Researcher: The target is a bacterial polyketide cyclase: MEAILRDVPEDRILRLTRELPFTAEQLFAAFRDPETLAAWWGPSGFTNTFHEFDFQPGGYWRFVMHGPDGKNYQNDSRFLEITEPTEILFRHLSAPHFQTTIRYEPLEQGCRLDWQMAFDDAHTRDAVAKFAGDGLAQNVDRLTATLSARLPK

The starting binder is a nanobody: EVQLVESGGGVVQPGRSLRLSCAASGFTLSSSSMHWVRQAPGKGLEWIGNIEPDGETYYNPSLKSLVTISRDDSTNTLYLQMNSLRAEDTAIYYCARRSDEDSYYQFGYDSWGKGTLVTVSS

Modelled complex:
Amino acid sequence: MEAILRDVPEDRILRLTRELPFTAEQLFAAFRDPETLAAWWGPSGFTNTFHEFDFQPGGYWRFVMHGPDGKNYQNDSRFLEITEPTEILFRHLSAPHFQTTIRYEPLEQGCRLDWQMAFDDAHTRDAVAKFAGDGLAQNVDRLTATLSARLPK
Amino acid sequence: EVQLVESGGGVVQPGRSLRLSCAASGFTLSSSSMHWVRQAPGKGLEWIGNIEPDGETYYNPSLKSLVTISRDDSTNTLYLQMNSLRAEDTAIYYCARRSDEDSYYQFGYDSWGKGTLVTVSS
């Protein structure tokens, strides 16, 4: 199992933090359910086909992202740590290599989502940051829209 | 050595049109997936669209009616036509070559230029 990166220097981190009007349990469930996850995963215009989704430590997540550019992007990841309902940690196995940690911190009203991508070196982080743009924010917007549409008011 | 050089930026009034160019050297444009992306001040990169080796084009749905990508293989030059420009189109515009090995959920590019600034202002 790939080693977990801890205490990674800031020059190797890309992070997004959002306060959302959903519980930690609702946000966690939106990741654990593969049909829901496939609906919101990726920047605007992406769709997904999952081939493997073994949601447990050591399990593989292998899928194809179908881009609005007409191209297909093979993604291979492995879950490293899962603490329901507060934390999901996985390693991106194909290039570029990084570790993603998603944390759901309960608030008095709603939840703070903290999405962190940790890279093996600053050069790779800088290269990815140039392309990340608003993509991570778009992904969280899609999560919000998906839950708003599917959850009872 | 692969090089991409954008040109054609500048200050333009709202409602006007502008064509950007991207001169490529060190490779043949028609052998690669070529993209236009932009970065507004204080924002991340926004994908505009691409042209594939076979000439097929794809566009960001929010921009589809406002932009056209074309390629002149005889001059190895990529173009971005932008119409009905708005203040929010103020950005640095980049052309970029798509990496074949990218499996990241966002677009990865193995070559791109320094960009050309477009300012839409009265």

Where do they meet?

Modeller: The nanobody's CDR2 and nearby framework cover target residues P68, D69 and G70, beside K71. CDR3 reaches a largely nonpolar target surface that includes P43, M65, P96, F98 and the helical residues V128, F131 and A132. Numbering runs sequentially along each chain, without an antibody scheme. All structures and binding changes here are predictions, not measurements. Each step mutates the best design so far, called the reference.

Researcher: What do S33L, Y105F and F107W do?

Modeller: Y105 rests on target P43 and M65, while S33 and F107 only graze target K71 and F131, respectively. Computed binding goes down. The variant has no reliable pose to explain why, and the starting design remains the reference.

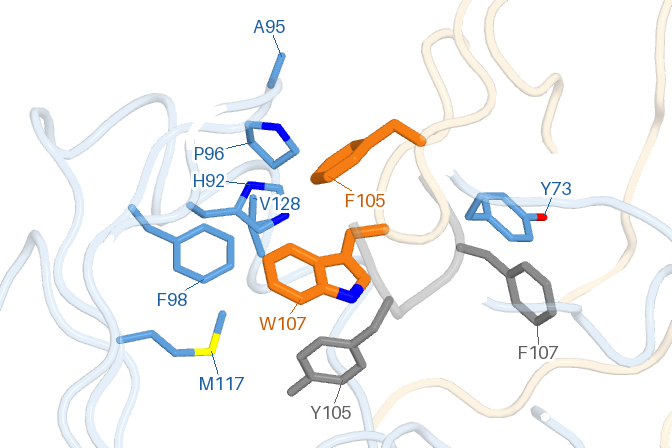
F107W and Y105F overlaid on the reference pose, with old side chains gray, new ones orange and target residues, including Y73 and F98, blue. Here and below, any dashes link polar atoms that lie close in one sampled model; the discussion ignores those that don't recur across predictions.

Researcher: And Y58N, Q106N and G108R?

Modeller: Y58 lies against target D69 and G70, Q106 meets target A132, and G108 has no steady partner. The predicted effect is negative. Lost aromatic packing at 58 may contribute, but the new placement is uncertain.

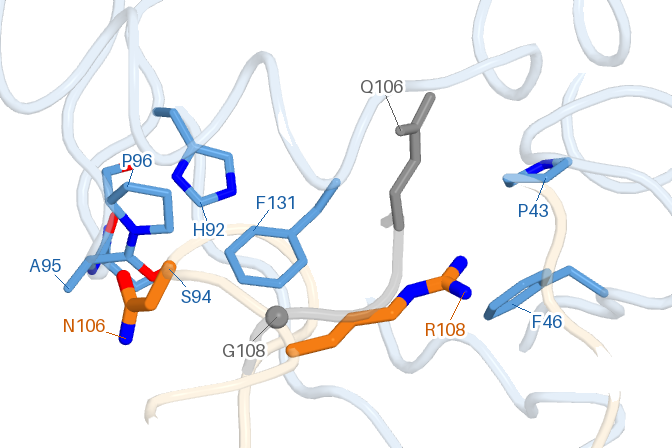
Q106N and G108R overlaid on the reference pose, near target F46, P96 and F131.

Researcher: What about E52Q with G108F?

Modeller: E52 just brushes target K71, and G108 makes no lasting contact. Predicted affinity is lower. Without a dependable pose, the cause stays open.

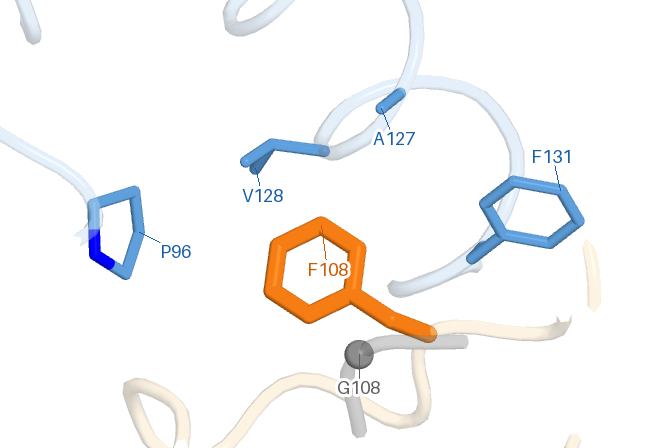
G108F beside target A127, V128 and F131.

Researcher: How do Y105W and Q106F fare?

Modeller: Y105 starts on target P43 and M65, and Q106 on target A132. Computed binding goes up, making this the reference. W105 keeps both partners and adds target F46 and G135, while F106 spans target F98, V128 and A132. Larger hydrophobic side chains probably cover this surface better, though the credit cannot be divided.

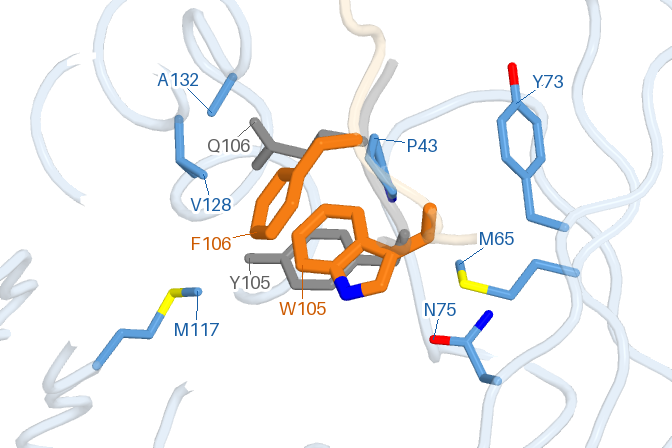
Y105W and Q106F among target P43, M65, V128 and A132.

Researcher: What follows from S33K and F106M?

Modeller: S33 skims target K71, and F106 has that patch of target F98, V128 and A132. The variant is predicted to bind far more weakly. No trustworthy pose emerges, but placing one lysine near another could cause repulsion, and methionine may pack less well than the ring.

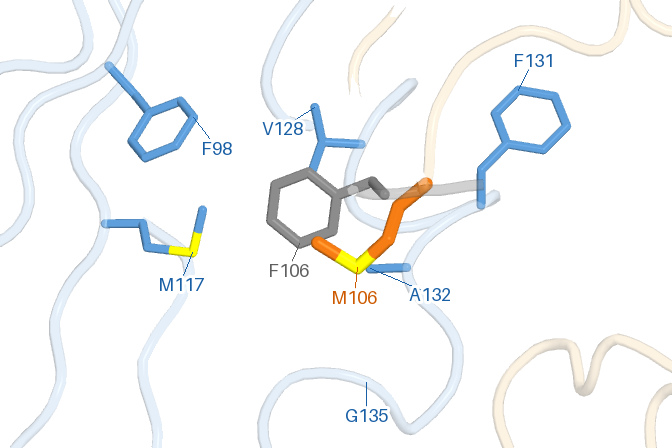
F106M near target F98, V128 and A132.

Researcher: And S33Y with Y104L?

Modeller: S33 has only its glancing contact with target K71, while Y104 now sits against target H92 and P96. Computed binding drops sharply. Losing the ring at 104 or crowding position 33 could be responsible, but the pose is too uncertain to tell.

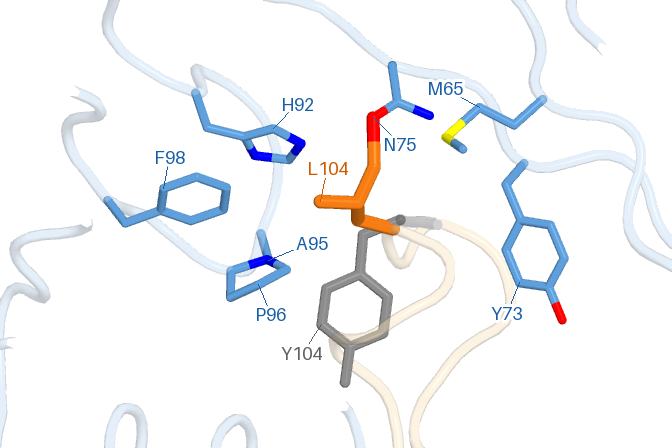
Y104L near target H92, P96 and F98.

Researcher: What happens with R98D and F107R?

Modeller: In the reference, R98 forms a salt bridge with target D69 and lies against target K71. F107 lightly touches target D69, Y73 and F131. The pair is expected to enhance affinity and is carried forward. D98 now bridges to target K71, and R107 takes over target D69, so the likely benefit is that both target charges have an opposite partner. Binder Y104 also trades target P96 for W41, M65 and a backbone hydrogen bond to N75.

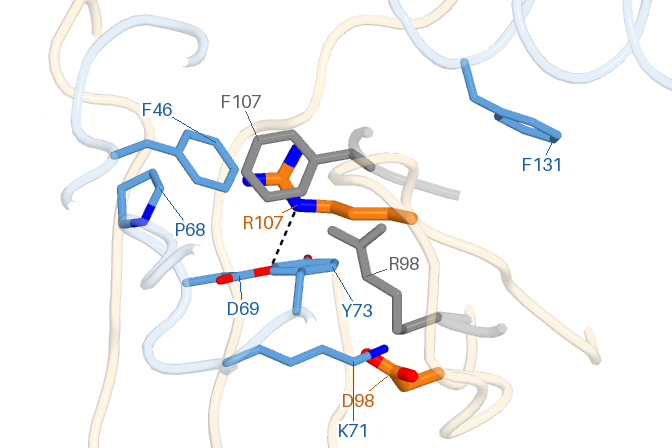
F107R and R98D with target D69, K71 and Y73.

Researcher: How about S33D, E52H and D102N?

Modeller: S33 has no stable contact at this point, E52 grazes target D69, and D102 grazes target N72 and A95. Predicted affinity is higher, and all three join the reference. D33 forms a salt bridge with target K71. H52 hydrogen-bonds to the backbone of target D69 and rests on G70, while N102 only brushes target Y73. Binder Y104 loses target M65. Removing an acid near the target's aspartate and adding one near its lysine plausibly improves the charge match.

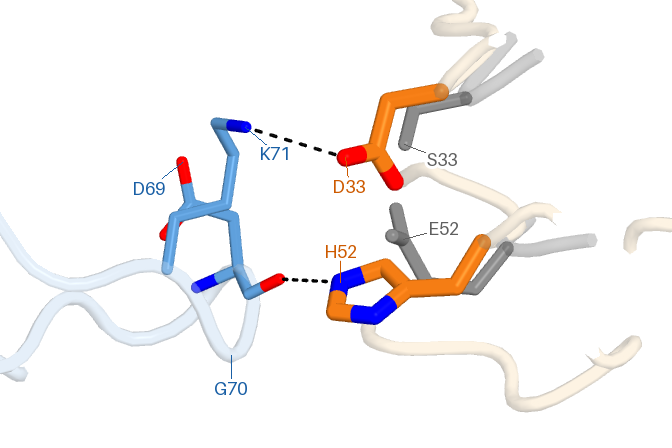
E52H and S33D beside target D69, G70 and K71.

Researcher: What do Y58L, Y104N and F106M give?

Modeller: Y58 covers target P68, D69 and G70. Y104 contacts target W41, H92 and F98, with its backbone bond to N75, and F106 meets target P96, F98 and V128. The predicted effect is strongly negative. Removing these rings may cost much of the packing, though there is no reliable pose to check.

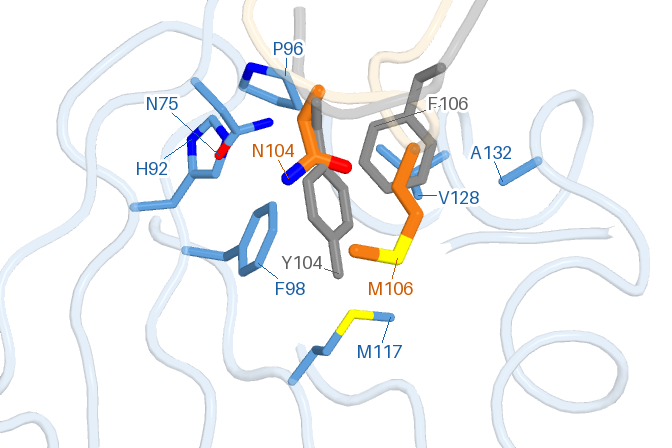
Y104N and F106M near target N75, H92, F98 and V128.

Researcher: And F106W with R107F?

Modeller: F106 lies on target P96, F98 and V128, while R107 pairs with target D69 and leans on Y73. Computed binding goes down. W106 exchanges target F98 for A132, and F107 touches target P68 and D69 but cannot form a salt bridge. Binder Y104 also loses target W41 and its bond to N75. The missing charge pair is one likely cost.

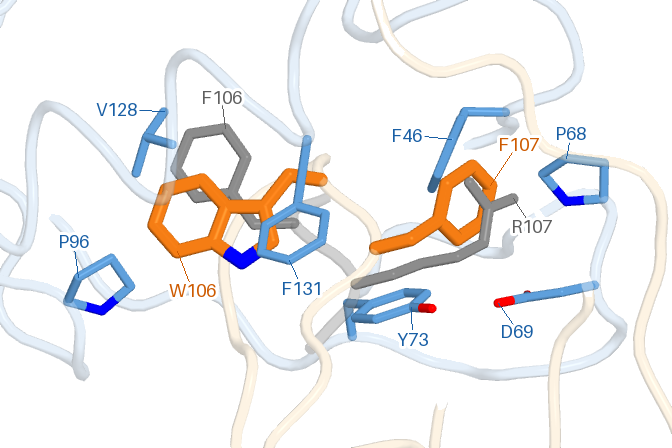
F106W and R107F with target P68, D69, P96 and V128.

Researcher: What comes of Y58D, Y104H and F106I?

Modeller: Y58 covers target P68 through G70, Y104 meets target W41, N75, H92 and F98, and F106 meets target P96, F98 and V128. Predicted affinity is much lower. D58 retains only target D69, placing like charges together, and I106 retains only target V128. H104 adds a hydrogen bond to target N75 but loses W41. Binder R107 gains contacts with target D69 and Y73, while binder H52 leaves target G70. The gains apparently cannot offset the thinner packing.

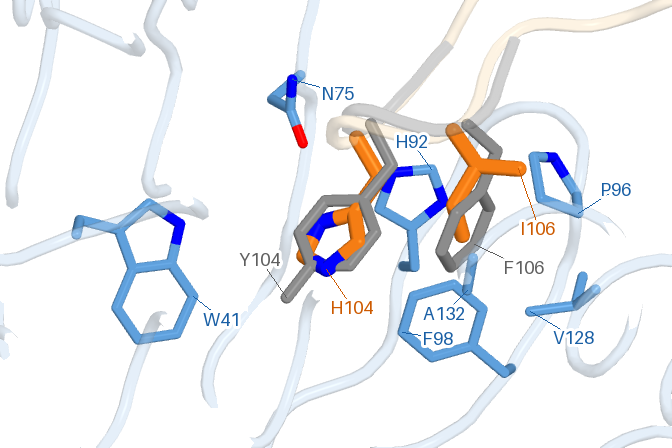
Y104H and F106I among target W41, N75, H92 and V128.

Researcher: What about N50E, Y59V and Y104F?

Modeller: N50 hydrogen-bonds to the backbone of target D69, Y59 scarcely reaches target P68, and Y104 holds target W41, N75, H92 and F98. This step is expected to reduce affinity greatly. The pose is unresolved, so repulsion between binder E50 and target D69 is only a possibility.

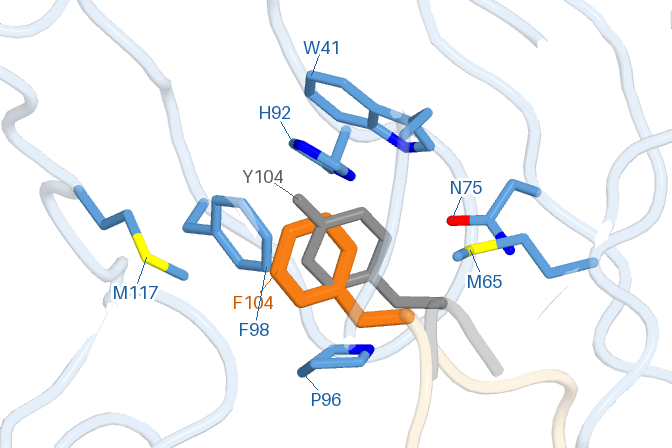
Y104F near target W41, N75, H92 and F98.

Researcher: And D98W, S103E and Y104M?

Modeller: D98 pairs with target K71, S103 bonds to the backbone of target A95, and Y104 has the same partners as before. Computed binding falls steeply. W98 lies on target K71 and Y73 without a salt bridge, E103 merely skims target Y73, and M104 contacts target H92 and P96. Binder R107 also loses its bridge to target D69. Breaking both charge pairs probably contributes.

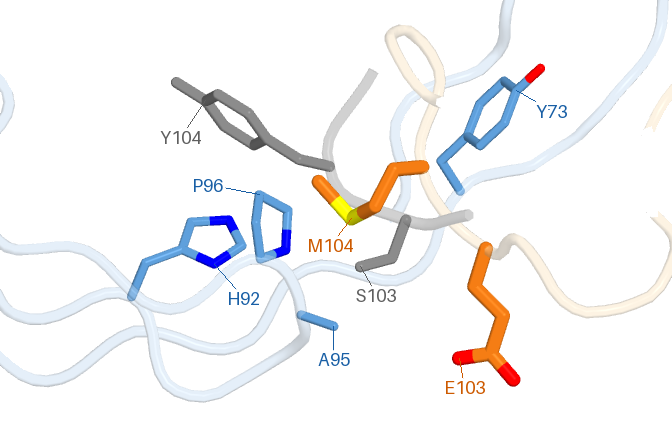
Y104M and S103E near target Y73, H92, A95 and P96, with the old binder overlaid on the new pose.

Researcher: How do S103Y, F106I and G108F fare?

Modeller: S103 has its bond to target A95, F106 rests on target P96, F98 and V128, and G108 lacks a steady contact. The variant is predicted to bind more tightly and becomes the reference. Y103 lies on target A95 and P96, I106 on target V128, F131 and A132, and F108 on target A127 and F131. Binder P61 gains target P68. Broader nonpolar coverage seems to outweigh losing the bridges from binder D33 and D100 to target K71, and Y104's contact with target W41. F106I and G108F each appeared in an unfavorable step earlier, so the accompanying residues evidently matter.

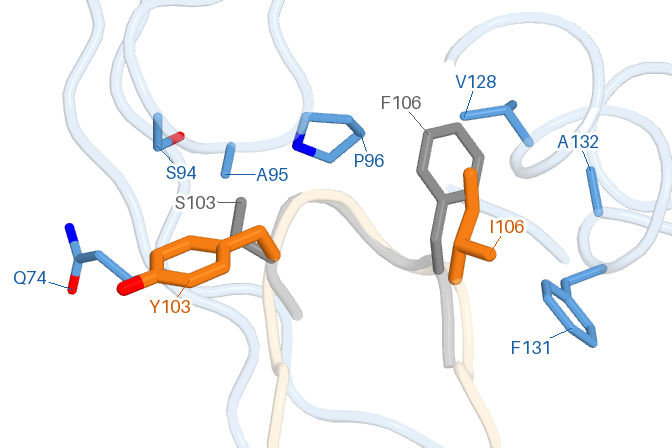
F106I and S103Y with target A95, P96, V128, F131 and A132.

Researcher: What do Y104F, W105Y and R107F do?

Modeller: Y104 engages target N75, H92 and F98, W105 spans target P43, F46, M65, A132 and G135, and R107 pairs with target D69. Predicted affinity is far lower. F104 keeps its partners and adds target P96 and M117, but Y105 loses target A132 and G135, and F107 only rests against target D69 and Y73. The smaller ring at 105 and the lost salt bridge are the likelier causes.

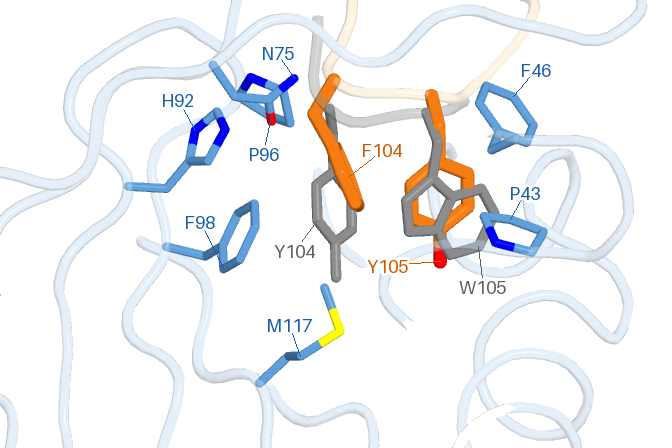
Y104F and W105Y among target P43, F46, H92 and F98.

Researcher: And H52Y, R107Y and F108Y?

Modeller: H52 bonds to the backbone of target D69 and touches G70, R107 bridges to target D69, and F108 covers target A127 and F131. The predicted effect is large and negative. Y52 keeps the bond but moves its packing to target K71, Y107 touches target D69 without pairing charges, and Y108 keeps only target F131. Binder N50 loses target D69 and binder L45 loses target K130, although D33 regains its bridge. A weaker hold on target D69 may explain much of this.

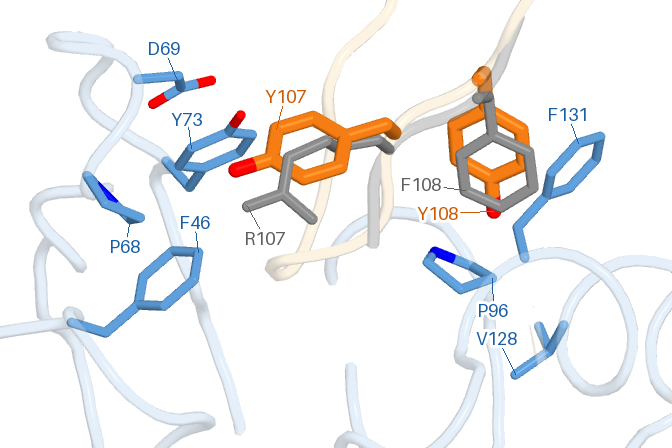
R107Y and F108Y near target D69, Y73 and F131.

Researcher: What happens with N50Y and Y103D?

Modeller: N50 bonds to the backbone of target D69, and Y103 lies over target A95 and P96. The variant is predicted to bind much more weakly. Its placement is unreliable, but crowding at 50 or a charge against nonpolar residues at 103 could be to blame.

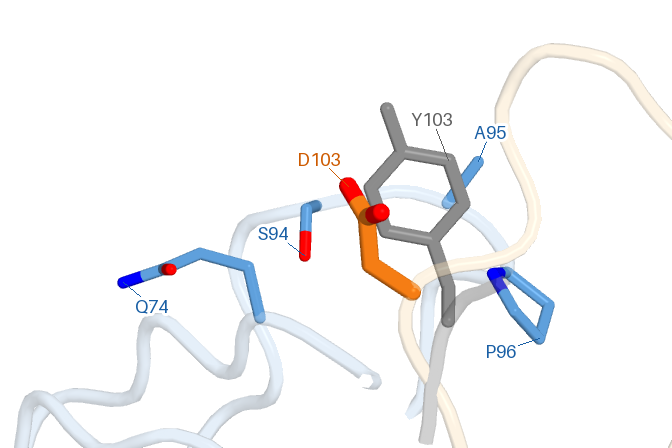
Y103D beside target S94, A95 and P96.

Researcher: How about Y58R and Y109M?

Modeller: Y58 covers target P68, D69 and G70, and Y109 rests on target F131. Computed binding goes down substantially. R58 touches only target D69, M109 has no steady partner, and binder P61 loses target P68. Binder D33 recovers its bridge to target K71, but that apparently cannot replace the aromatic packing.

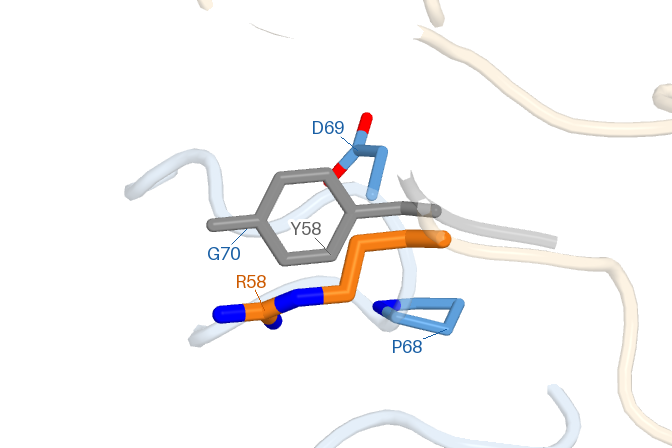
Y58R with target P68, D69 and G70.

Researcher: Which design comes out best overall?

Modeller: The one carrying S33D, E52H, R98D, D102N, S103Y, Y105W, Q106I, F107R and G108F. Its predicted affinity is far higher than the starting design's, and its interface is modelled with confidence: EVQLVESGGGVVQPGRSLRLSCAASGFTLSSSDMHWVRQAPGKGLEWIGNIHPDGETYYNPSLKSLVTISRDDSTNTLYLQMNSLRAEDTAIYYCARDSDENYYWIRFYDSWGKGTLVTVSS

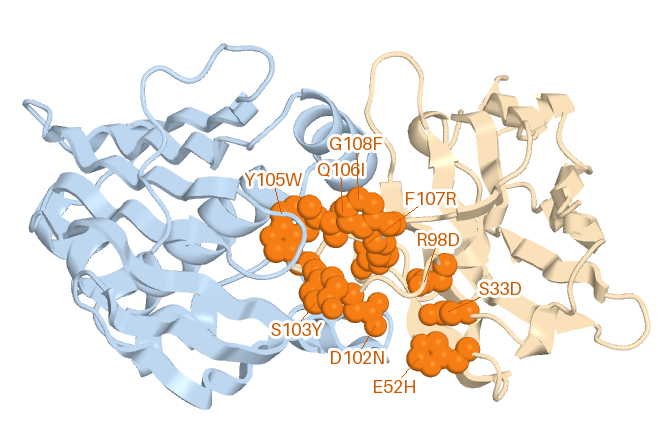
The final complex, with the target pale blue, the binder pale orange and side chains that differ from the start as orange spheres.

Researcher: So what does this target want from a binder?

Modeller: The predictions favor matched charges beside broad hydrophobic packing, though every step combines mutations, so individual preferences are inferred. Binder D98 and R107 pair with target K71 and D69, respectively. Binder N50 and H52 hydrogen-bond to the backbone of target D69, N102 bonds to target K71, and binder W47 and Y58 cover the target's P68 loop.

On the nonpolar side, they favor tryptophan at 105, rings at 103 and 104, and isoleucine or phenylalanine at 106, depending on the neighbors. Binder F108, Y109 and framework L45 and W112 gather around target F131.

They argue against removing the charge at 107, putting acids beside target D69, or replacing binder Y58 or Y104, since every step that changes either tyrosine lowers computed binding.